Engineer: The target is a tetratricopeptide repeat protein from Steroidobacter.

Target sequence: MPEPVPAPVVREPTLSPASRALVNQAQIQLQSKNYPVAASSIERALRIEPGNPLLWIELGKVRQAEGNYVQAENMGRKAASMSVNAPRANSAAWSLIAESLRARGKNVQAREAELRAQGVR

Starting minibinder: NSSSSESRRRLLQQIIAAMKQIERELEELRARGADEGNDREREDLREAGRDNLRLFQQVMPNVPVDEEERRLVERFERALQ

This is the structural model for those sequences.
């Protein structure tokens, strides 16, 4: 196992204060099962920070809660593509993908996604 | 029952905390002035605030709301103007 190669700089994303407020509001709406309102609040945050994988993960969680597992998986894959240098965000993205695949009965693919979420390449 | 009442009270507290957070961010944006990016961000926060207020109105008939909370909500409503 080649260890001497330095690890890439890890840079976990954060939410801007405005996006944090919009996500917190979305989480409250999600708790109340107001799925379209929750999604709209996260989409507003995405207009502020379109390249932040945390927002795509939050939107995917809303889709998952309303049973739209295809869209939840797609949003998780979007977040995964944006988080190559962010191991915690990437793991969260692959966990969302795995859960969405399992809900659709795609168990082989879900196991592969779970391994990626755990950092097993 | 008391478990259901605790859940509704906790939800109300979360709604009010979100109002405080949105209000603070609107204040911050106002302090930065009327720039083009700030206008969009401000409107996004106002829309989220209106959604939060609508949820409060759905919850409040089933949860006791004290005077401090009522004043906070009234202040929040003005902040959305």
């Amino acid at each position: 196992m080649p260890e001497p190669v330095p690890a890439p700089v890890v840079r976990e994303p954060t939410l801007s204060p405005a996006s944090r407020a919009l996500v917190n509001q979305a989480q409250i709406q999600l708790q109340s099962k107001n799925y379209p309102v929750a999604a709209s609040s996260i989409e507003r945050a995405l207009r502020i920070e379109p390249g932040n994988p945390l927002l795509w993960i939050e939107l995917g969680k809303v889709r998952q809660a309303e049973g739209n597992y295809v869209q939840a998986e797609n949003m998780g894959r979007k977040a995964a593509s944006m988080s190559v240098n962010a191991p915690r965000a990437n793991s969260a993205a692959w966990s969302l993908i795995a859960e969405s695949l399992r809900a659709r009965g795609k168990n082989v693919q879900a196991r592969e996604a779970e391994l990626r979420a755990q950092g097993v390449r | 029952n008391s478990s259901s009442s605790e859940s509704r009270r906790r939800l109300l507290q979360q709604i009010i905390a979100a109002m405080k957070q949105i209000e603070r961010e609107l204040e911050e944006l106002r302090a930065r002035g009327a720039d083009e990016g700030n206008d969009r961000e401000r409107e996004d926060l106002r829309e989220a605030g209106r959604d939060n207020l609508r949820l409060f109105q759905q919850v409040m008939p089933n949860v006791p709301v004290d005077e401090e909370e009522r004043r906070l909500v009234e202040r929040f409503e003005r902040a959305l103007q």

Analyst: The structures and effects described here are a model's predictions, plausible but unconfirmed by measurement.

Engineer: What does I15A, in the binder's first helix, do?

Analyst: Predicted affinity decreases. Isoleucine and alanine both only graze target I28, so that contact explains little. Elsewhere, binder A48 loses a backbone hydrogen bond with target Q25 and binder L55 loses its packing against target S32, though other contacts form. The starting sequence remains the working design.

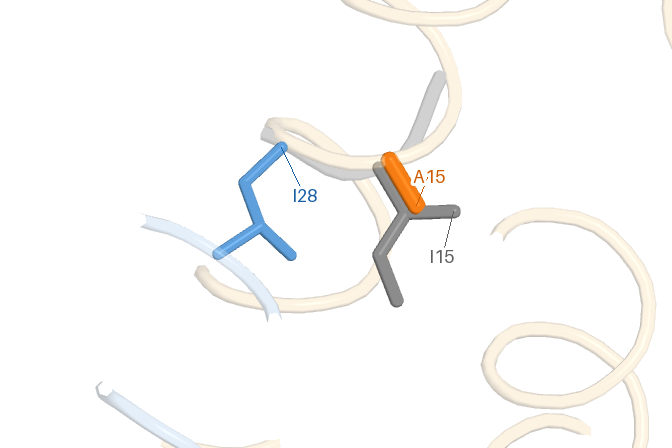
I15A beside target I28, with the old side chain in gray, the new one in orange and the target in blue. Each close-up shows one of several predicted models, with close polar atoms joined by dashes; the text counts only contacts that most of the models share.

Engineer: And A18N, on the same helix?

Analyst: Predicted binding is greatly improved. Alanine hardly reaches target I28, whereas asparagine rests against target N24 and I28 and hydrogen-bonds to N24, Q25 and the backbone of A21. Binder N52 also gains a hydrogen bond to target Q25. The longer, polar side chain probably satisfies groups that a methyl cannot. This mutant becomes the working design.

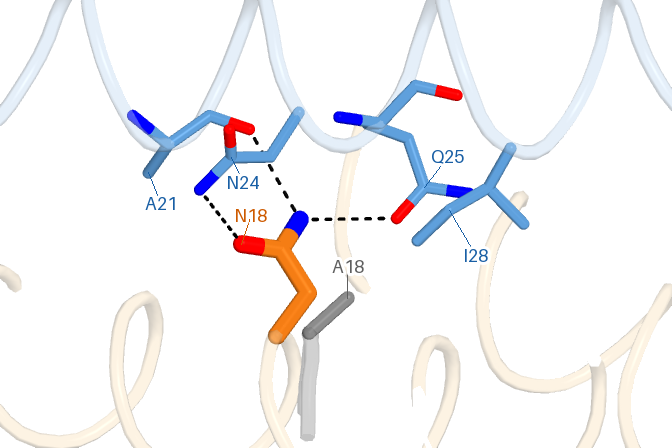
A18N with target A21, N24, Q25 and I28.

Engineer: What about D44E, L45K and E47P in the second helix?

Analyst: They are expected to hurt badly. In the working design, binder D44 forms a salt bridge with target R47, binder L45 lies against target A18 and L22, and binder E47 meets target R44. The mutant cannot be placed reliably, so its contacts are unknown. Proline may disrupt the helix, and lysine may suit the nonpolar patch poorly.

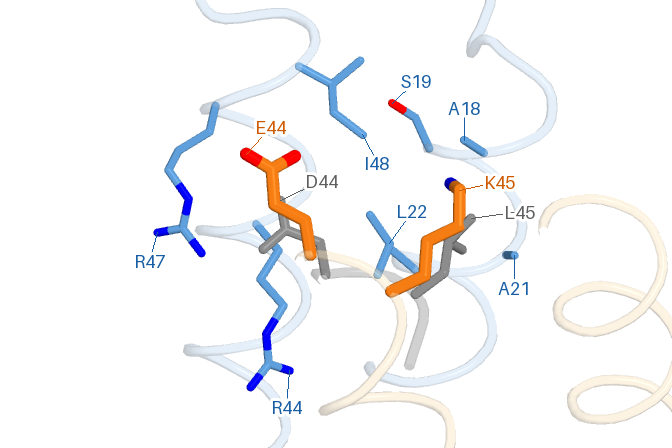
D44E and L45K overlaid on the earlier design's pose, near target A18, L22, R44 and R47.

Engineer: How does A48G, also in the second helix, fare?

Analyst: Predicted affinity decreases sharply. Alanine sits against target Q25, while glycine only brushes target L22, Q25 and R44. Hydrogen bonds from binder N18 to target Q25 and from binder Q21 to the target P17 backbone also disappear. Removing the methyl may loosen the fit or the helix in this setting.

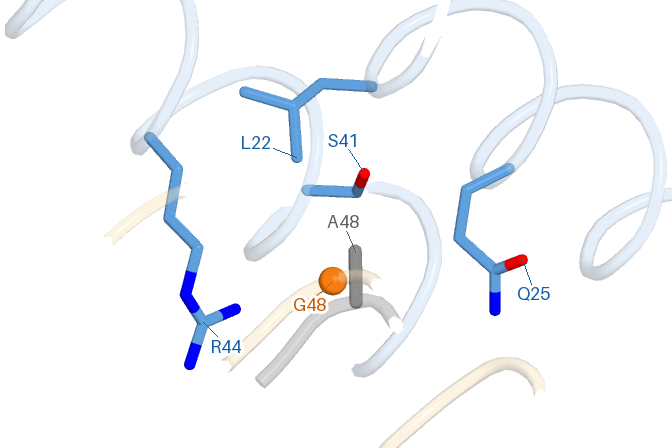
A48G with target L22, Q25, S41 and R44.

Engineer: Suppose D44L, A48G and N52V come together on that helix.

Analyst: Predicted affinity increases, and all three swaps enter the working design. Binder L44 gives up the aspartate's salt bridge and lies across target R44, R47 and I48, plausibly because arginine's carbon stem offers a nonpolar surface, as isoleucine does. Binder G48 and V52 make backbone hydrogen bonds with target Q25, and valine nestles against it as asparagine did. Binder N18 loses its hydrogen bonds to target N24 and Q25, while binder Q21 gains one to N24. Since A48G alone is expected to hurt, its effect seems to depend on its companions or be outweighed by them, but no single swap can take the credit.

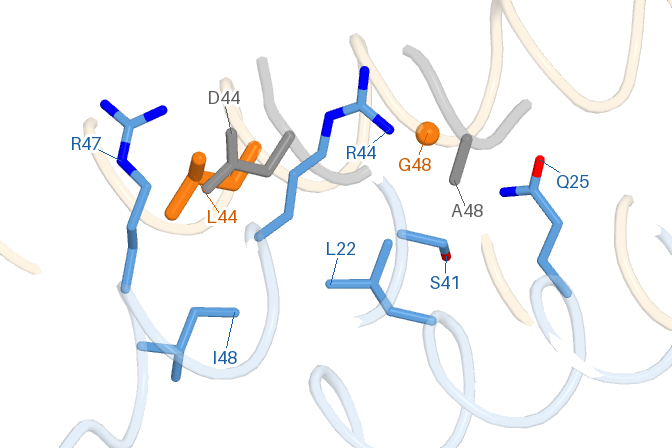
D44L and A48G with target L22, Q25, R44, R47 and I48.

Engineer: What happens with L44F?

Analyst: Predicted binding is essentially unchanged. Phenylalanine covers target R44, R47 and I48 just as leucine does, so the ring seems to add nothing. Leucine stays.

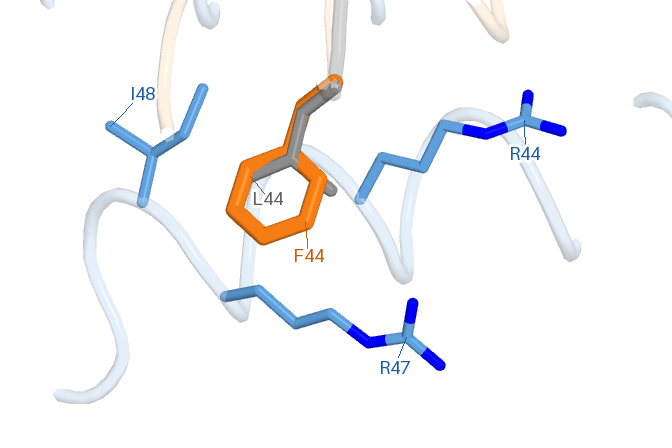
L44F with target R44, R47 and I48.

Engineer: And L44D with E47Y and V52M?

Analyst: Predicted binding is strongly reduced. Binder D44 regains the salt bridge with target R47 but leaves target I48. Binder Y47 still leans on target R44, without the salt bridge that glutamate makes in the working design. Binder M52 reaches target I28 but loses the backbone hydrogen bond with target Q25. Any of these losses could contribute.

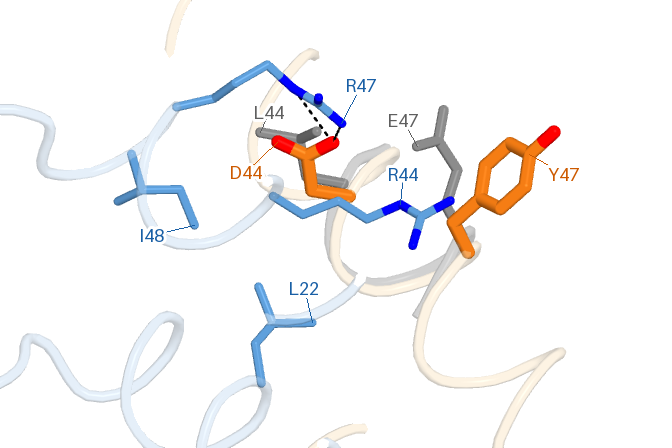
L44D and E47Y with target L22, R44, R47 and I48.

Engineer: How about L45M, V52T and L55T, all in the second helix?

Analyst: There is a large decrease in predicted affinity. Methionine keeps leucine's contacts with target A18 and L22, and binder T55 gains a hydrogen bond to target Q29 where leucine had only glancing contacts. Binder T52, however, nearly loses touch with target Q25. That is a plausible cause, though the swaps are not separated.

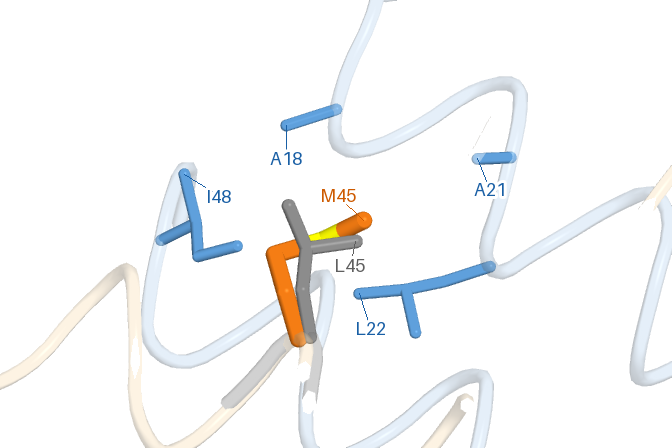
L45M with target A18, A21, L22 and I48.

Engineer: What do R40V, E41D and L44Y do, earlier in that helix?

Analyst: This mutant is expected to hurt binding severely. Beforehand, binder R40 just skims target R47, and binder E41 and L44 both contact target I48. Afterwards there is no dependable bound arrangement, so contacts cannot show which swap is responsible.

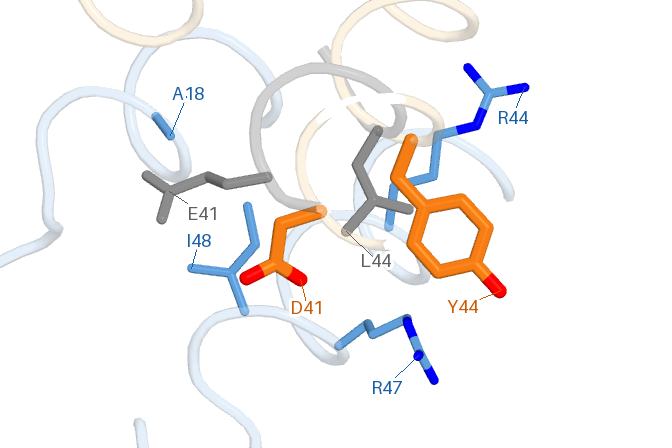
L44Y and E41D with target A18, R44, R47 and I48.

Engineer: Back on the first helix, what about Q21I?

Analyst: Predicted binding is reduced. Both side chains touch target A21, but isoleucine cannot make glutamine's hydrogen bond to target N24. The amide therefore seems to supply something that nonpolar contact does not replace.

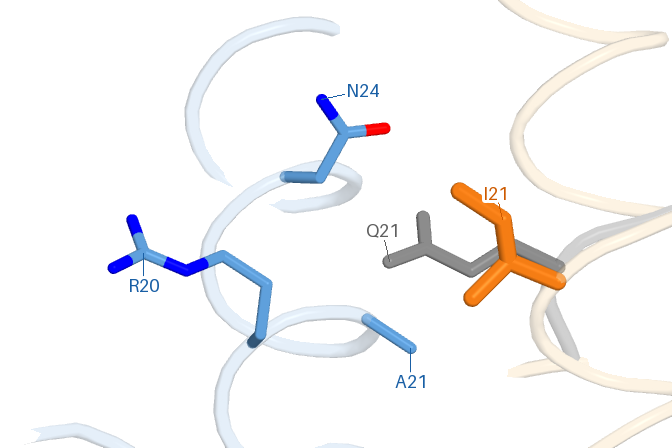
Q21I with target R20, A21 and N24.

Engineer: And S7A and E25V in the first helix, combined with L44F?

Analyst: Predicted affinity stays about level. Binder position 7 has no lasting target contact either way. Binder V25 keeps glutamate's contact with target P17 and adds target A18, while binder F44 meets the same residues as leucine. None of these swaps is carried forward.

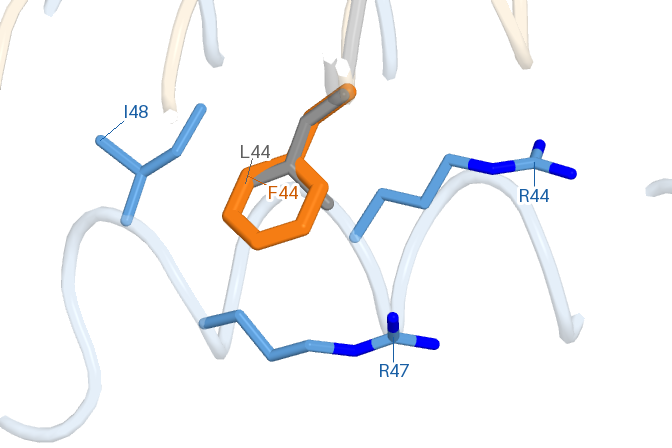
The L44F swap of this mutant, beside target R44, R47 and I48.

Engineer: What does L44M give?

Analyst: Much the same predicted binding. Methionine also spans target R44, R47 and I48, which suggests that this patch accepts sizeable nonpolar side chains of several shapes. The working design keeps leucine.

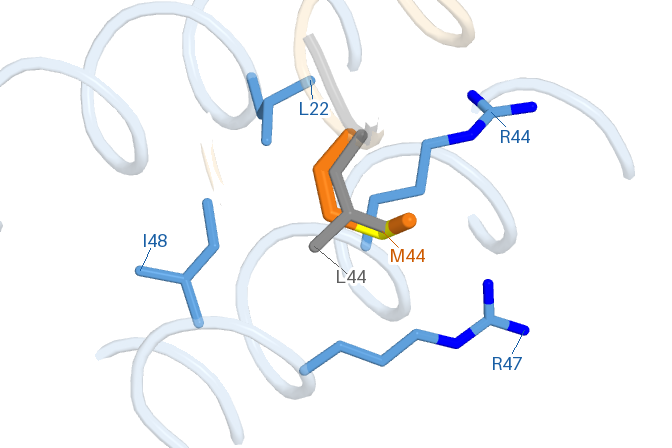
L44M with target L22, R44, R47 and I48.

Engineer: How about V73I, in the third helix?

Analyst: It is expected to make little difference. Neither residue is in steady contact with the target, which probably explains why, and valine remains.

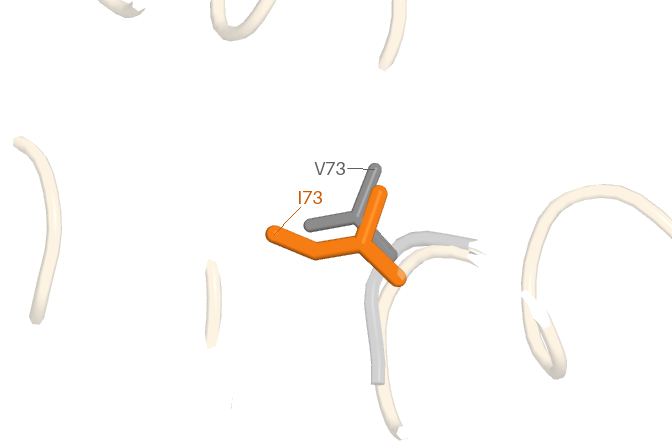
V73I, with no target residue near enough to be drawn.

Engineer: What about N18A, D51E and V52L together?

Analyst: Predicted affinity decreases. Binder A18 loses asparagine's hydrogen bond to the target A21 backbone and its close fit against target Q25 and I28. In the second helix, binder E51 keeps aspartate's contact with target V37 and salt bridge with target R44, adding a backbone hydrogen bond with target Q29. Binder L52 still touches target Q25 but lacks the backbone hydrogen bond. Given the earlier A18N result, losing asparagine probably contributes, though its share is uncertain.

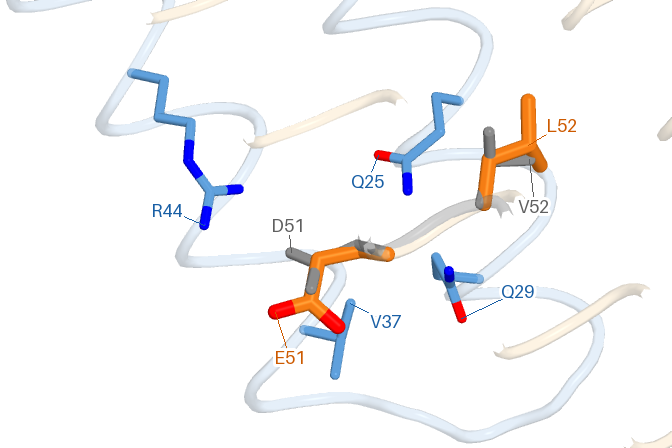
D51E and V52L with target Q25, Q29, V37 and R44.

Engineer: And L11W and Q21D in the first helix, with E41F in the second?

Analyst: Predicted binding is greatly reduced. In the working design, binder L11 lightly brushes target I28 and S32, binder Q21 hydrogen-bonds to target N24, and binder E41 rests on target I48. The mutant has no trustworthy placement to compare. Losing the glutamine may matter, as with Q21I, but so may either bulky ring.

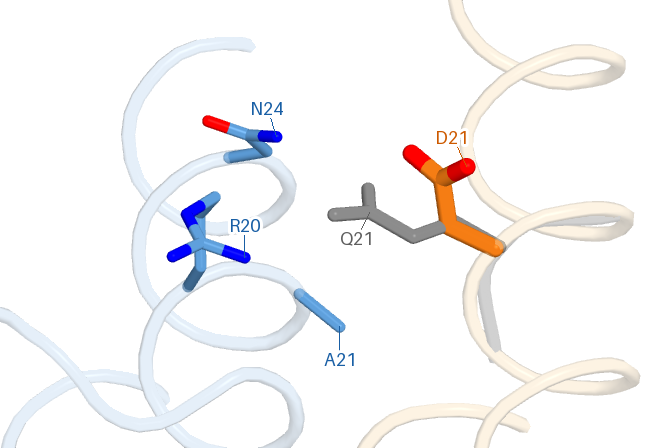
Q21D overlaid on the earlier design's pose, near target R20, A21 and N24.

Engineer: What does Q58N do in the second helix?

Analyst: Predicted binding is about unchanged. Glutamine only grazes target N34, and the shorter asparagine has no persistent contact, so there seems little to lose. Glutamine stays.

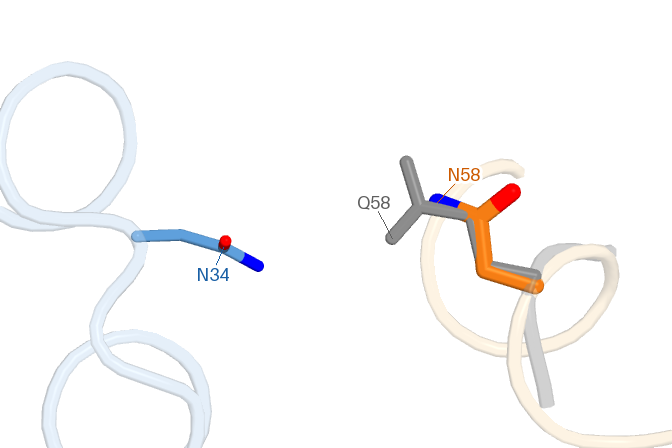
Q58N with target N34.

Engineer: And V52Q?

Analyst: Predicted affinity decreases steeply. Binder V52 fits against target Q25 and makes a backbone hydrogen bond with it, whereas the mutant finds no reliable position on the target. A longer, polar side chain may disturb that close fit, although there are no new contacts to confirm this.

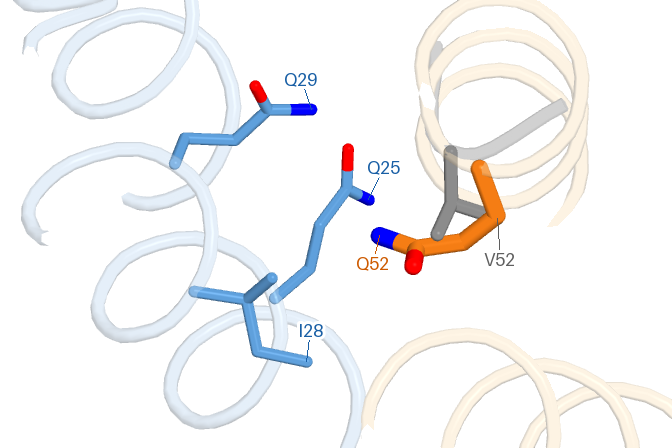
V52Q overlaid on the earlier design's pose, near target Q25, I28 and Q29.

Engineer: Which design comes out best overall?

Analyst: The working design carrying A18N, D44L, A48G and N52V. Its predicted binding is greatly improved over the start, and its interface is modelled with confidence.

Final sequence: NSSSSESRRRLLQQIIANMKQIERELEELRARGADEGNDRERELLREGGRDVLRLFQQVMPNVPVDEEERRLVERFERALQ

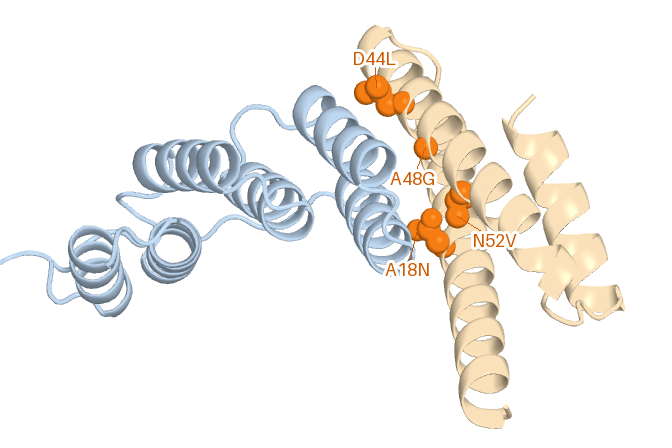
The whole final complex, with the target in pale blue, the binder in pale orange and side chains that differ from the start as orange spheres.

Engineer: So what does this target want from a binder?

Analyst: On the binder's first helix, the predictions favor amides. Asparagine at 18, the clearest gain from a single swap, hydrogen-bonds to the target A21 backbone and fits against target Q25 and I28. Glutamine at 21 hydrogen-bonds to target N24. Isoleucine is preferred to alanine at 15, despite its faint contact.

On the second helix, they favor a sizeable nonpolar residue at 44, lying over target R44, R47 and I48, with leucine, phenylalanine and methionine about equal. Binder G48 and V52 engage target Q25 through backbone hydrogen bonds, though their predicted benefit is seen only together with binder L44. The best design also keeps binder L45 against target A18 and L22, and the acidic binder E47 and D51 paired with target R44, but no mutant tests those positions alone.

The predictions argue against removing the amides at binder 18 and 21, introducing G48 on its own, or putting glutamine at 52. Methionine, threonine and leucine at 52, lysine at 45 and proline at 47 also deserve caution, although the evidence against them comes only from combined swaps.